The starting design was a 119-residue nanobody, modeled against a dinitrogenase iron-molybdenum cofactor biosynthesis domain-containing protein from Thermotogae. All structures and binding outcomes here came from computation, and none was measured.

Target sequence: MKIAVPVKEKSMNSIPDDRFARAKYFLIYDPETGNEEYIEPDNSVAHGAGPMAVNMLTKKGVDALIAFHLGGNAIQAIEAAGIAFYEAFVGTAKENIDAVLRKRK

Starting nanobody: EVQLVESGGGLVQPGGSLRLSCAASGRTISGYDMGWFRQAPGQEREFVALILILIGLIDYSDSAKGRFTISRDNAKNTVYLQMNSLKPEDTGVYFCAADDVDGDFEFYWGQGTQVTVSS

This is the structural model for those sequences.
């Protein structure tokens, strides 16, 4: 199960980015391997299109997304993709990921 | 490996209509997410319309909603953009793009077709 978090820096200690479609990076964390992958979106393709960002997360095998909020088109895309959405809280990406992992136990 | 050729651009007055075509070859489009993007001089390329078969969704930019319709004809291996109620701000080069649903999220691009909307 892979968890995506839009982040401002390439670090588990980053605060989640409050922008989804225009996030600076996406952290993709795999709790089974401990792998951290950071993706800097191609702005020429993903610019302003929440569904396109969701499409990219789907290709990366993301099962869950943690973000502060999603626009209506992004919400529709997340539901269509079968990606679980969790609202972020003020804290690091690591703290948010750990909270989600506890809920899914 | 998919090749895309756009056509149907031209000069049109405000309020007019154009239908753009994107003829694909090399592969059938049935396995591809397809889209239309545009670029005005001095601006970054922006999305216009998307058919995302990977997640089962059609999406439009705010500027395109209600005026533009993306569609595809698998028998002709062609994607269309019907553009109605055209405005001068729609002027730009329109690109067709394709992304293999089994691929690495990398788009193949056509060369573009010019759309000019002016009085």
């Amino acid at each position: 199960m892979k968890i995506a978090v839009p982040v401002k820096e390439k670090s588990m200690n980053s605060i989640p980015d409050d922008r989804f479609a225009r996030a600076k990076y996406f952290l993709i964390y795999d709790p089974e391997t401990g792998n951290e992958e950071y993706i800097e979106p191609d702005n020429s393709v993903a610019h302003g299109a929440g569904p396109m960002a969701v499409n990219m997360l789907t290709k990366k095998g993301v099962d869950a997304l943690i973000a502060f909020h999603l626009g209506g088109n992004a919400i529709q895309a997340i539901e269509a993709a079968g990606i679980a959405f969790y609202e972020a809280f003020v804290g690091t990406a690591k703290e948010n990921i750990d909270a989600v992992l506890r809920k899914r136990k | 490996e998919v090749q895309l050729v756009e056509s149907g651009g031209g000069l049109v007055q405000p309020g007019g209509s154009l239908r753009l075509s994107c003829a694909a070859s090399g592969r059938t489009i049935s396995g591809y997410d397809m889209g239309w993007f545009r670029q005005a001089p001095g601006q970054e390329r922006e999305f216009v319309a998307l058919i995302l078969i990977l997640i089962g969704l059609i999406d439009y930019s705010d500027s395109a909603k209600g005026r533009f319709t993306i569609s595809r004809d698998n028998a002709k291996n062609t994607v269309y953009l019907q553009m109605n109620s055209l405005k001068p701000e729609d002027t730009g080069v329109y690109f067709c793009a394709a992304d293999d649903v089994d691929g690495d999220f990398e788009f193949y691009w056509g060369q573009g077709t010019q759309v000019t909307v002016s009085s």

Residues were numbered sequentially along each chain, not by an antibody scheme. The binder's CDR2 lay on a helical surface, with Leu52 against target Pro51, Leu54 and Ile55 around target Thr58, and Leu57 against target Gln76 and Ala77. Binder Asp33 and Asp59 hydrogen-bonded to target Asn55 and Asn73, respectively. In CDR3, Asp99 and Asp100 met target Lys59, while Phe105 and Phe107 covered target Val45 and Met52. The framework added Phe37, Glu44 and Phe47. This design was the first running best, and each substitution below was made in the binder.

The binder bearing p.Asp100Ser and p.Val101Leu was predicted to engage the target less tightly than the running best. In CDR3, Asp100 had made a backbone hydrogen bond with target Lys59, which Val101 only grazed. The mutant could not be placed reliably, so contacts offered no explanation.

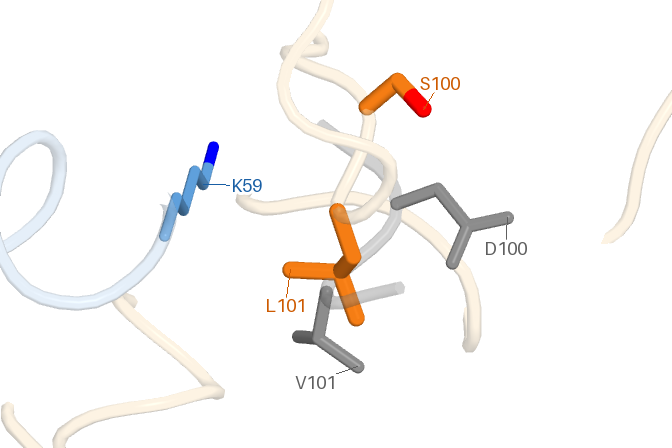
Substitutions p.Asp100Ser and p.Val101Leu near target Lys59, with old side chains gray, new ones orange and target residues blue. Only one of the repeated predictions is pictured each time, with dashes for its possible hydrogen bonds; the discussion ignores those that don't recur across predictions.

The modeling suggested that p.Leu52Tyr with p.Asp99Glu loosened binding. Binder Leu52 had rested on target Pro51, and Asp99 had formed a salt bridge with target Lys59. Both replacements were larger, but the mutant's position was uncertain and neither could be singled out.

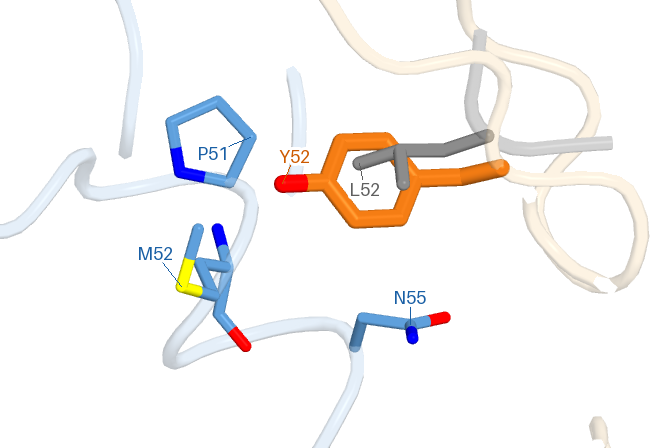
Substitution p.Leu52Tyr beside target Pro51, Met52 and Asn55.

With p.Asp33Tyr and p.Phe107Ile, the predicted grip was far looser than before. The pair removed the CDR1 carboxylate that hydrogen-bonded to target Asn55 and the CDR3 ring over target Val45 and Met52. Either loss could have mattered, and no dependable model emerged to separate them.

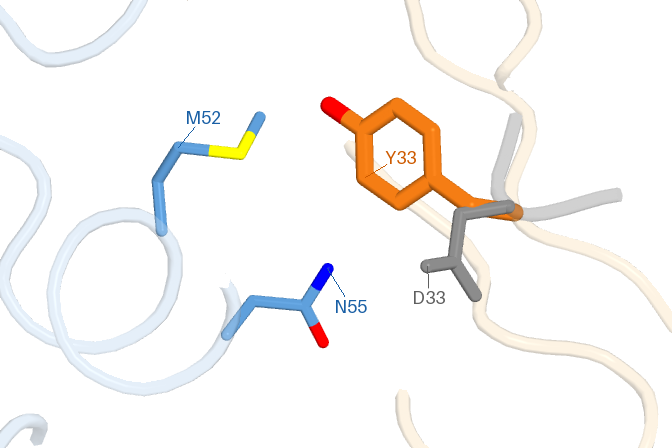
Substitution p.Asp33Tyr, overlaid on the earlier design's pose, near target Met52 and Asn55.

The mutant bearing p.Asp33Tyr and p.Ile55Val was expected to engage less tightly than the running best. Binder Ile55 had touched target Thr58, Ala77 and Ala81, and valine offered one carbon less to fill that space. The new contacts were unresolved. Tyr33 was common to this mutant and the previous one, which made it suspect without isolating it.

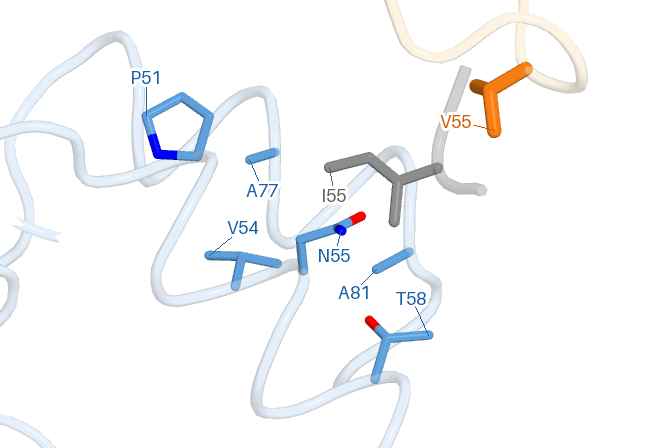
Substitution p.Ile55Val, overlaid on the earlier design's pose, among target Val54, Thr58, Ala77 and Ala81.

Modeling indicated that p.Asp100Tyr with p.Gly103Asn loosened binding greatly. Binder Asp100 had bonded to target Lys59 through the backbone, and Gly103 had just brushed it. Glycine permits turns that other residues resist, so the loop may have been disturbed, but there was no trustworthy complex to check.

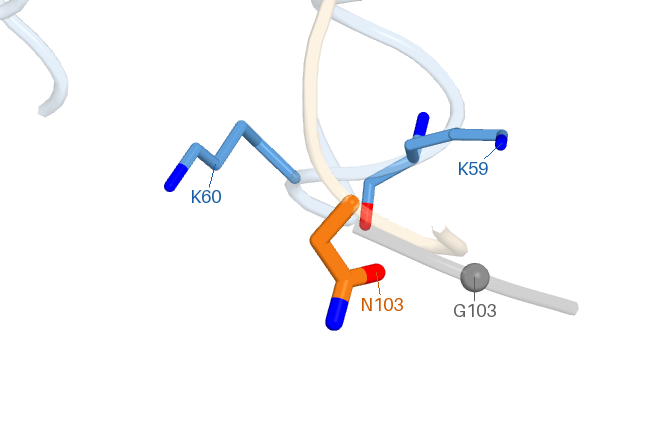
Substitution p.Gly103Asn, overlaid on the earlier design's pose, near target Lys59 and Lys60.

The p.Phe107Trp mutant's computed grip was tighter than before. Binder Phe107 had covered target Val45 and Met52, whereas Trp107 concentrated on Met52. In the framework, Phe37 now reached that methionine too and Trp109 took up target Val45, although Glu44 lost its hydrogen bond to target His47. The broader indole plausibly helped bury this hydrophobic patch. The mutant became the running best.

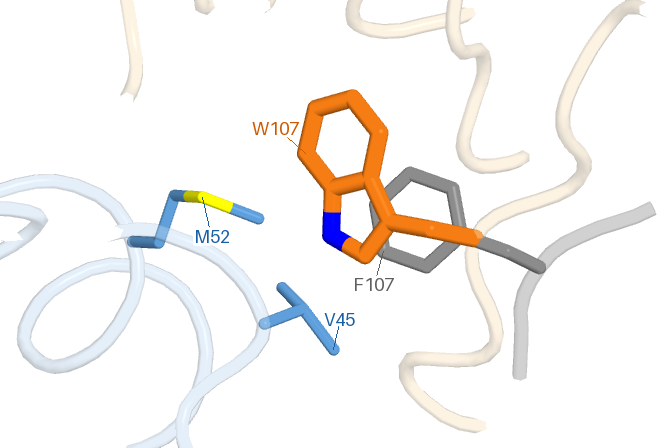
Substitution p.Phe107Trp beside target Val45 and Met52.

The binder bearing p.Phe105Tyr was predicted to engage about as tightly as the running best. Its Phe105 had lain against target Met52, Asn55, Met56 and Lys59. Tyr105 kept the last two and hydrogen-bonded to the Met52 backbone, apparently an even trade of nonpolar contact for a polar bond. The running best was unchanged.

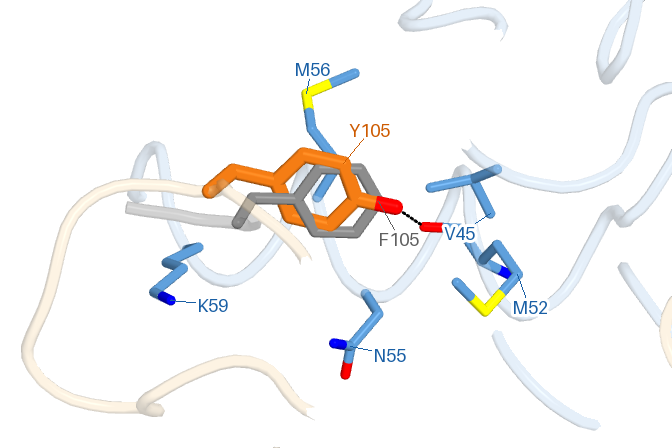
Substitution p.Phe105Tyr among target Met52, Asn55, Met56 and Lys59.

The modeled complex suggested that p.Leu52Phe loosened binding. Where binder Leu52 had touched target Pro51, the ring also reached Met52 and Asn55. Its neighbors gave ground, however: binder Leu54 left target Asn55, Gly103 lost a backbone bond to target Lys59, and Phe105 exchanged target Met52 for Lys60. The added bulk seemed to cost more than it supplied.

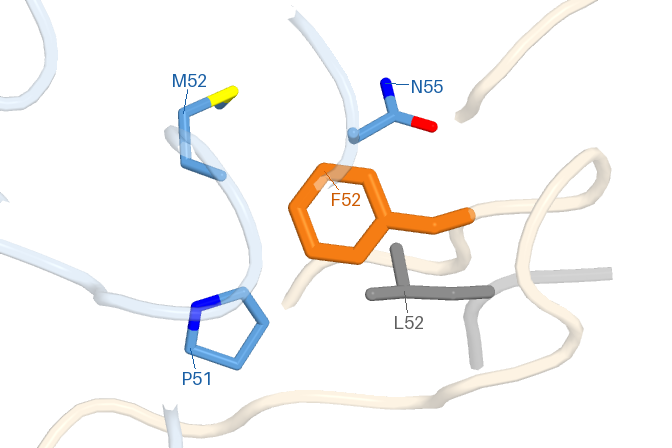
Substitution p.Leu52Phe against target Pro51, Met52 and Asn55.

The p.Asp104Leu mutant's predicted grip was looser than before. In CDR3, Asp104 had only skimmed target Lys59, and Leu104 leaned on target Lys60. Losing a negative charge near two lysines could have been a cost, but the contacts alone did not explain the result.

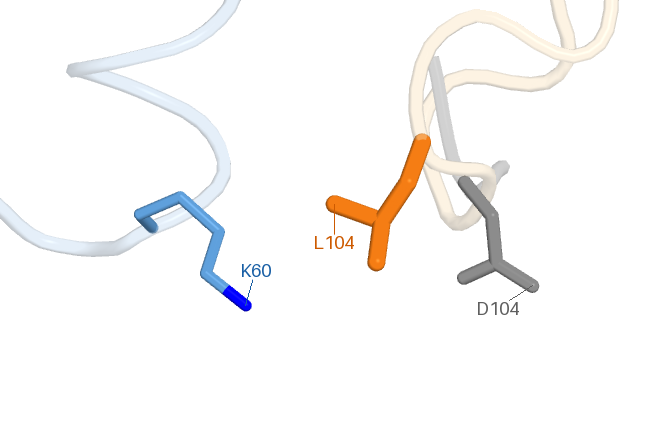
Substitution p.Asp104Leu next to target Lys60.

The binder bearing p.Asp59Glu and p.Asp104Leu was computed to engage more tightly than the running best. Its Asp59 had by then touched only target Asn73, while the longer Glu59 spanned Pro51 and Asn73. Binder Lys65 gained a hydrogen bond to target Asn73 and Glu44 regained target His47, though Leu54 left target Asn55. Leu104 hardly met the target and had been unfavorable alone, which pointed to Glu59 or to the combination. Both were carried forward.

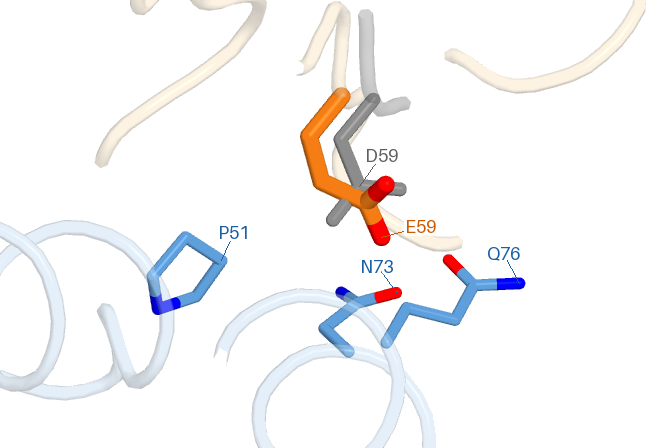
Substitution p.Asp59Glu near target Pro51, Asn73 and Gln76.

The modeled complex suggested that p.Leu57Phe loosened binding sharply. Binder Leu57 had sat on target Ala77 and Ala80, and the ring shifted toward Pro51 and Gln76, keeping only Ala77. Despite gains elsewhere, including a salt bridge from binder Asp33 to target Lys59, binder Ile55 lost target Ala77, Phe37 lost target Met52, and Glu44 lost a salt bridge to target Arg22. The alanine surface probably suited the smaller aliphatic side chain.

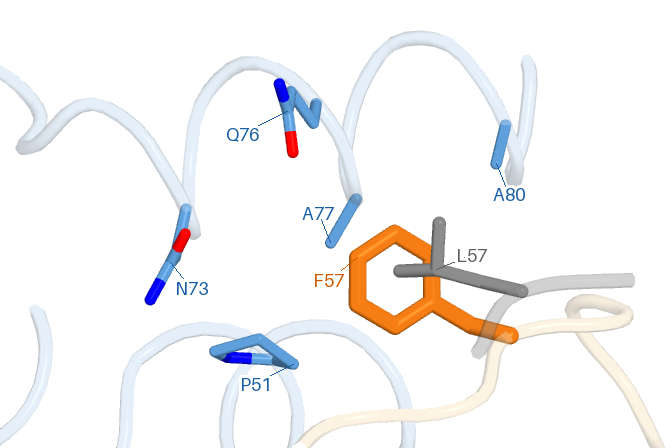
Substitution p.Leu57Phe near target Pro51, Gln76, Ala77 and Ala80.

With p.Asp99Leu and p.Phe105Tyr, the expected grip was tighter than before. Binder Leu99 gave up the salt bridge to target Lys59 and made only glancing contact, but Asp33 now paired with that lysine. Tyr105 kept target Met56 and moved from Val45, Met52, Asn55 and Lys59 to Pro41 and Asp42. Binder Arg45 gained a backbone-to-backbone bond with target His47 and Phe37 reached target Ala46, while Leu50 and Ile55 left target Met52 and Ala77, respectively. Tyr105 alone had been neutral in an earlier background, so the gain may have come from the two resettling the interface together. This mutant became the running best.

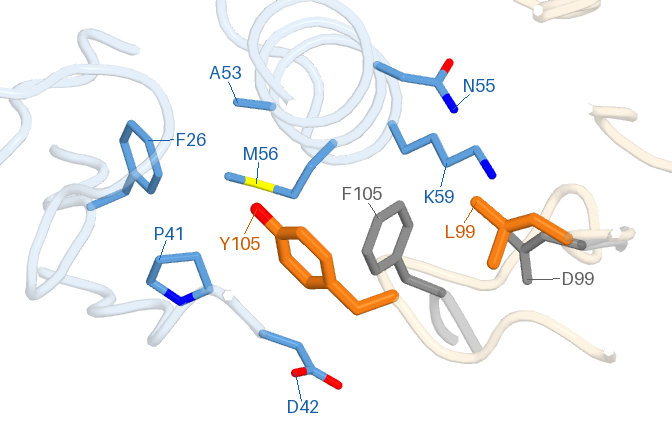
Substitutions p.Phe105Tyr and p.Asp99Leu, with the old binder overlaid on the new pose, near target Pro41, Asp42, Met56 and Lys59.

The binder bearing p.Val101Leu and p.Trp107Phe was predicted to engage far less tightly than the running best. Its Val101 had made a backbone bond with target Lys59, and Trp107 had covered target Val45 and Met52. No reliable placement was found. The drop agreed with the earlier preference for tryptophan, though Leu101 may have contributed.

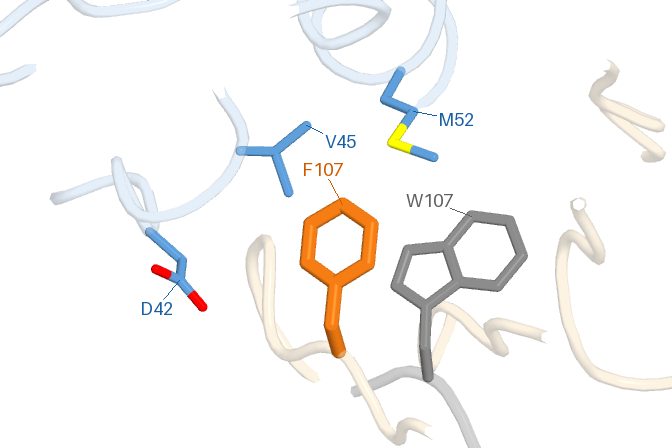
Substitution p.Trp107Phe near target Asp42, Val45 and Met52.

Modeling suggested that p.Leu57Phe with p.Glu59Asp loosened binding greatly. Binder Phe57 abandoned target Ala77 and Ala80 for Pro51 and Gln76, while Asp59 kept target Pro51 and hydrogen-bonded to Asn73. Binder Phe37 slid from target Ala46 and Met52 to Val45, and Glu44 again lost target Arg22. The resemblance to p.Leu57Phe alone suggested that the ring accounted for much of the loss.

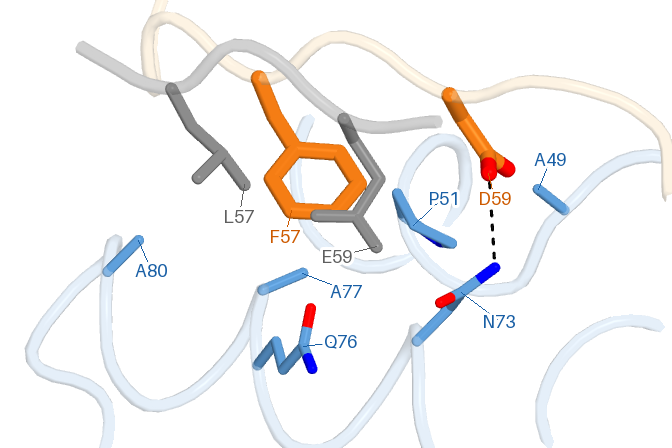
Substitutions p.Leu57Phe and p.Glu59Asp near target Pro51, Asn73, Gln76 and Ala77.

With p.Leu52Phe and p.Asp100Pro, the computed grip was far looser than before. Binder Leu52 had nestled against target Pro51 and Asn55, and Asp100 had made a backbone bond with target Lys59. Phe52 had already been unfavorable alone, and proline may have distorted CDR3, but the model was too uncertain to show it.

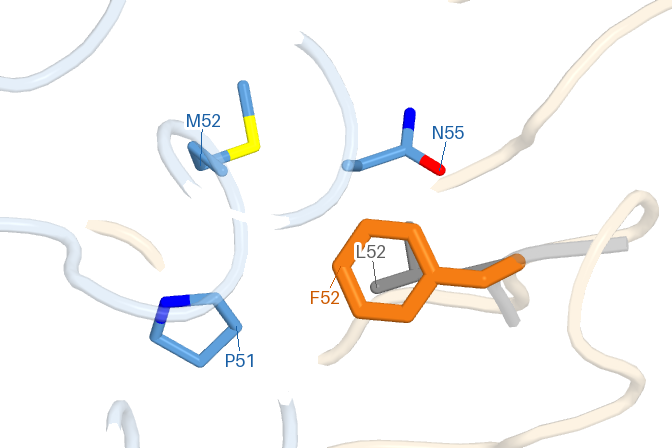
Substitution p.Leu52Phe beside target Pro51, Met52 and Asn55.

The binder bearing p.Gly103Ser was predicted to engage less tightly than the running best. Its Ser103 retained the glycine's backbone bond to target Lys59, and Tyr105 additionally reached target Ile39. These contacts did not explain the decline, which might have reflected a need for glycine's conformational freedom.

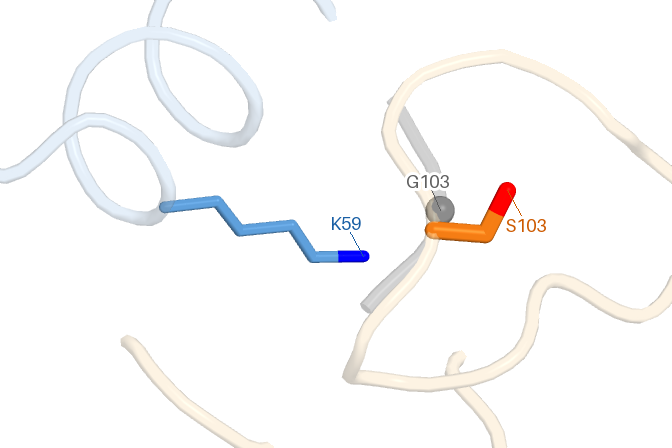
Substitution p.Gly103Ser next to target Lys59.

The best design overall carried p.Asp59Glu, p.Asp99Leu, p.Asp104Leu, p.Phe105Tyr and p.Phe107Trp. It was predicted to bind far better than the start, with moderate confidence in its modeled interface.

Final sequence: EVQLVESGGGLVQPGGSLRLSCAASGRTISGYDMGWFRQAPGQEREFVALILILIGLIEYSDSAKGRFTISRDNAKNTVYLQMNSLKPEDTGVYFCAALDVDGLYEWYWGQGTQVTVSS

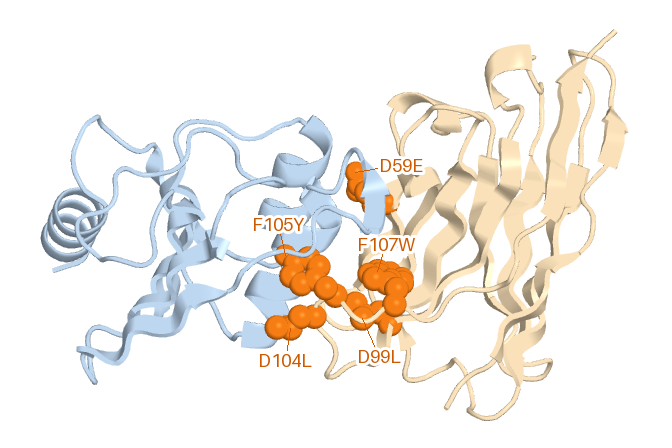
The whole final complex, with the target pale blue, the binder pale orange and side chains differing from the start as orange spheres.

The predictions favored covering target Val45 and Met52 with aromatics, most clearly binder Trp107, supported by Phe37 and Trp109. On the target helices bearing Pro51, Thr58, Ala77 and Ala80, they favored aliphatic side chains: binder Leu52, Leu54, Ile55 and Leu57. Phenylalanine at 52 or 57 was disfavored even as a single substitution.

Target Lys59 was the polar anchor, held by binder Asp33 and by backbone bonds involving Asp100, Val101 and Gly103. Every mutant altering those binder positions fared worse in the predictions, though only Gly103 was tested alone. At the edges, binder Glu59 and Lys65 met target Asn73, Glu44 paired with target Arg22, and Tyr105 reached target Pro41 and Asp42. Glu59, Leu99, Leu104 and Tyr105 had been favored only in pairs. Overall, the predictions favored keeping the acid and loop around target Lys59, placing a large aromatic over target Met52, and avoiding aromatic bulk at binder positions 52 and 57.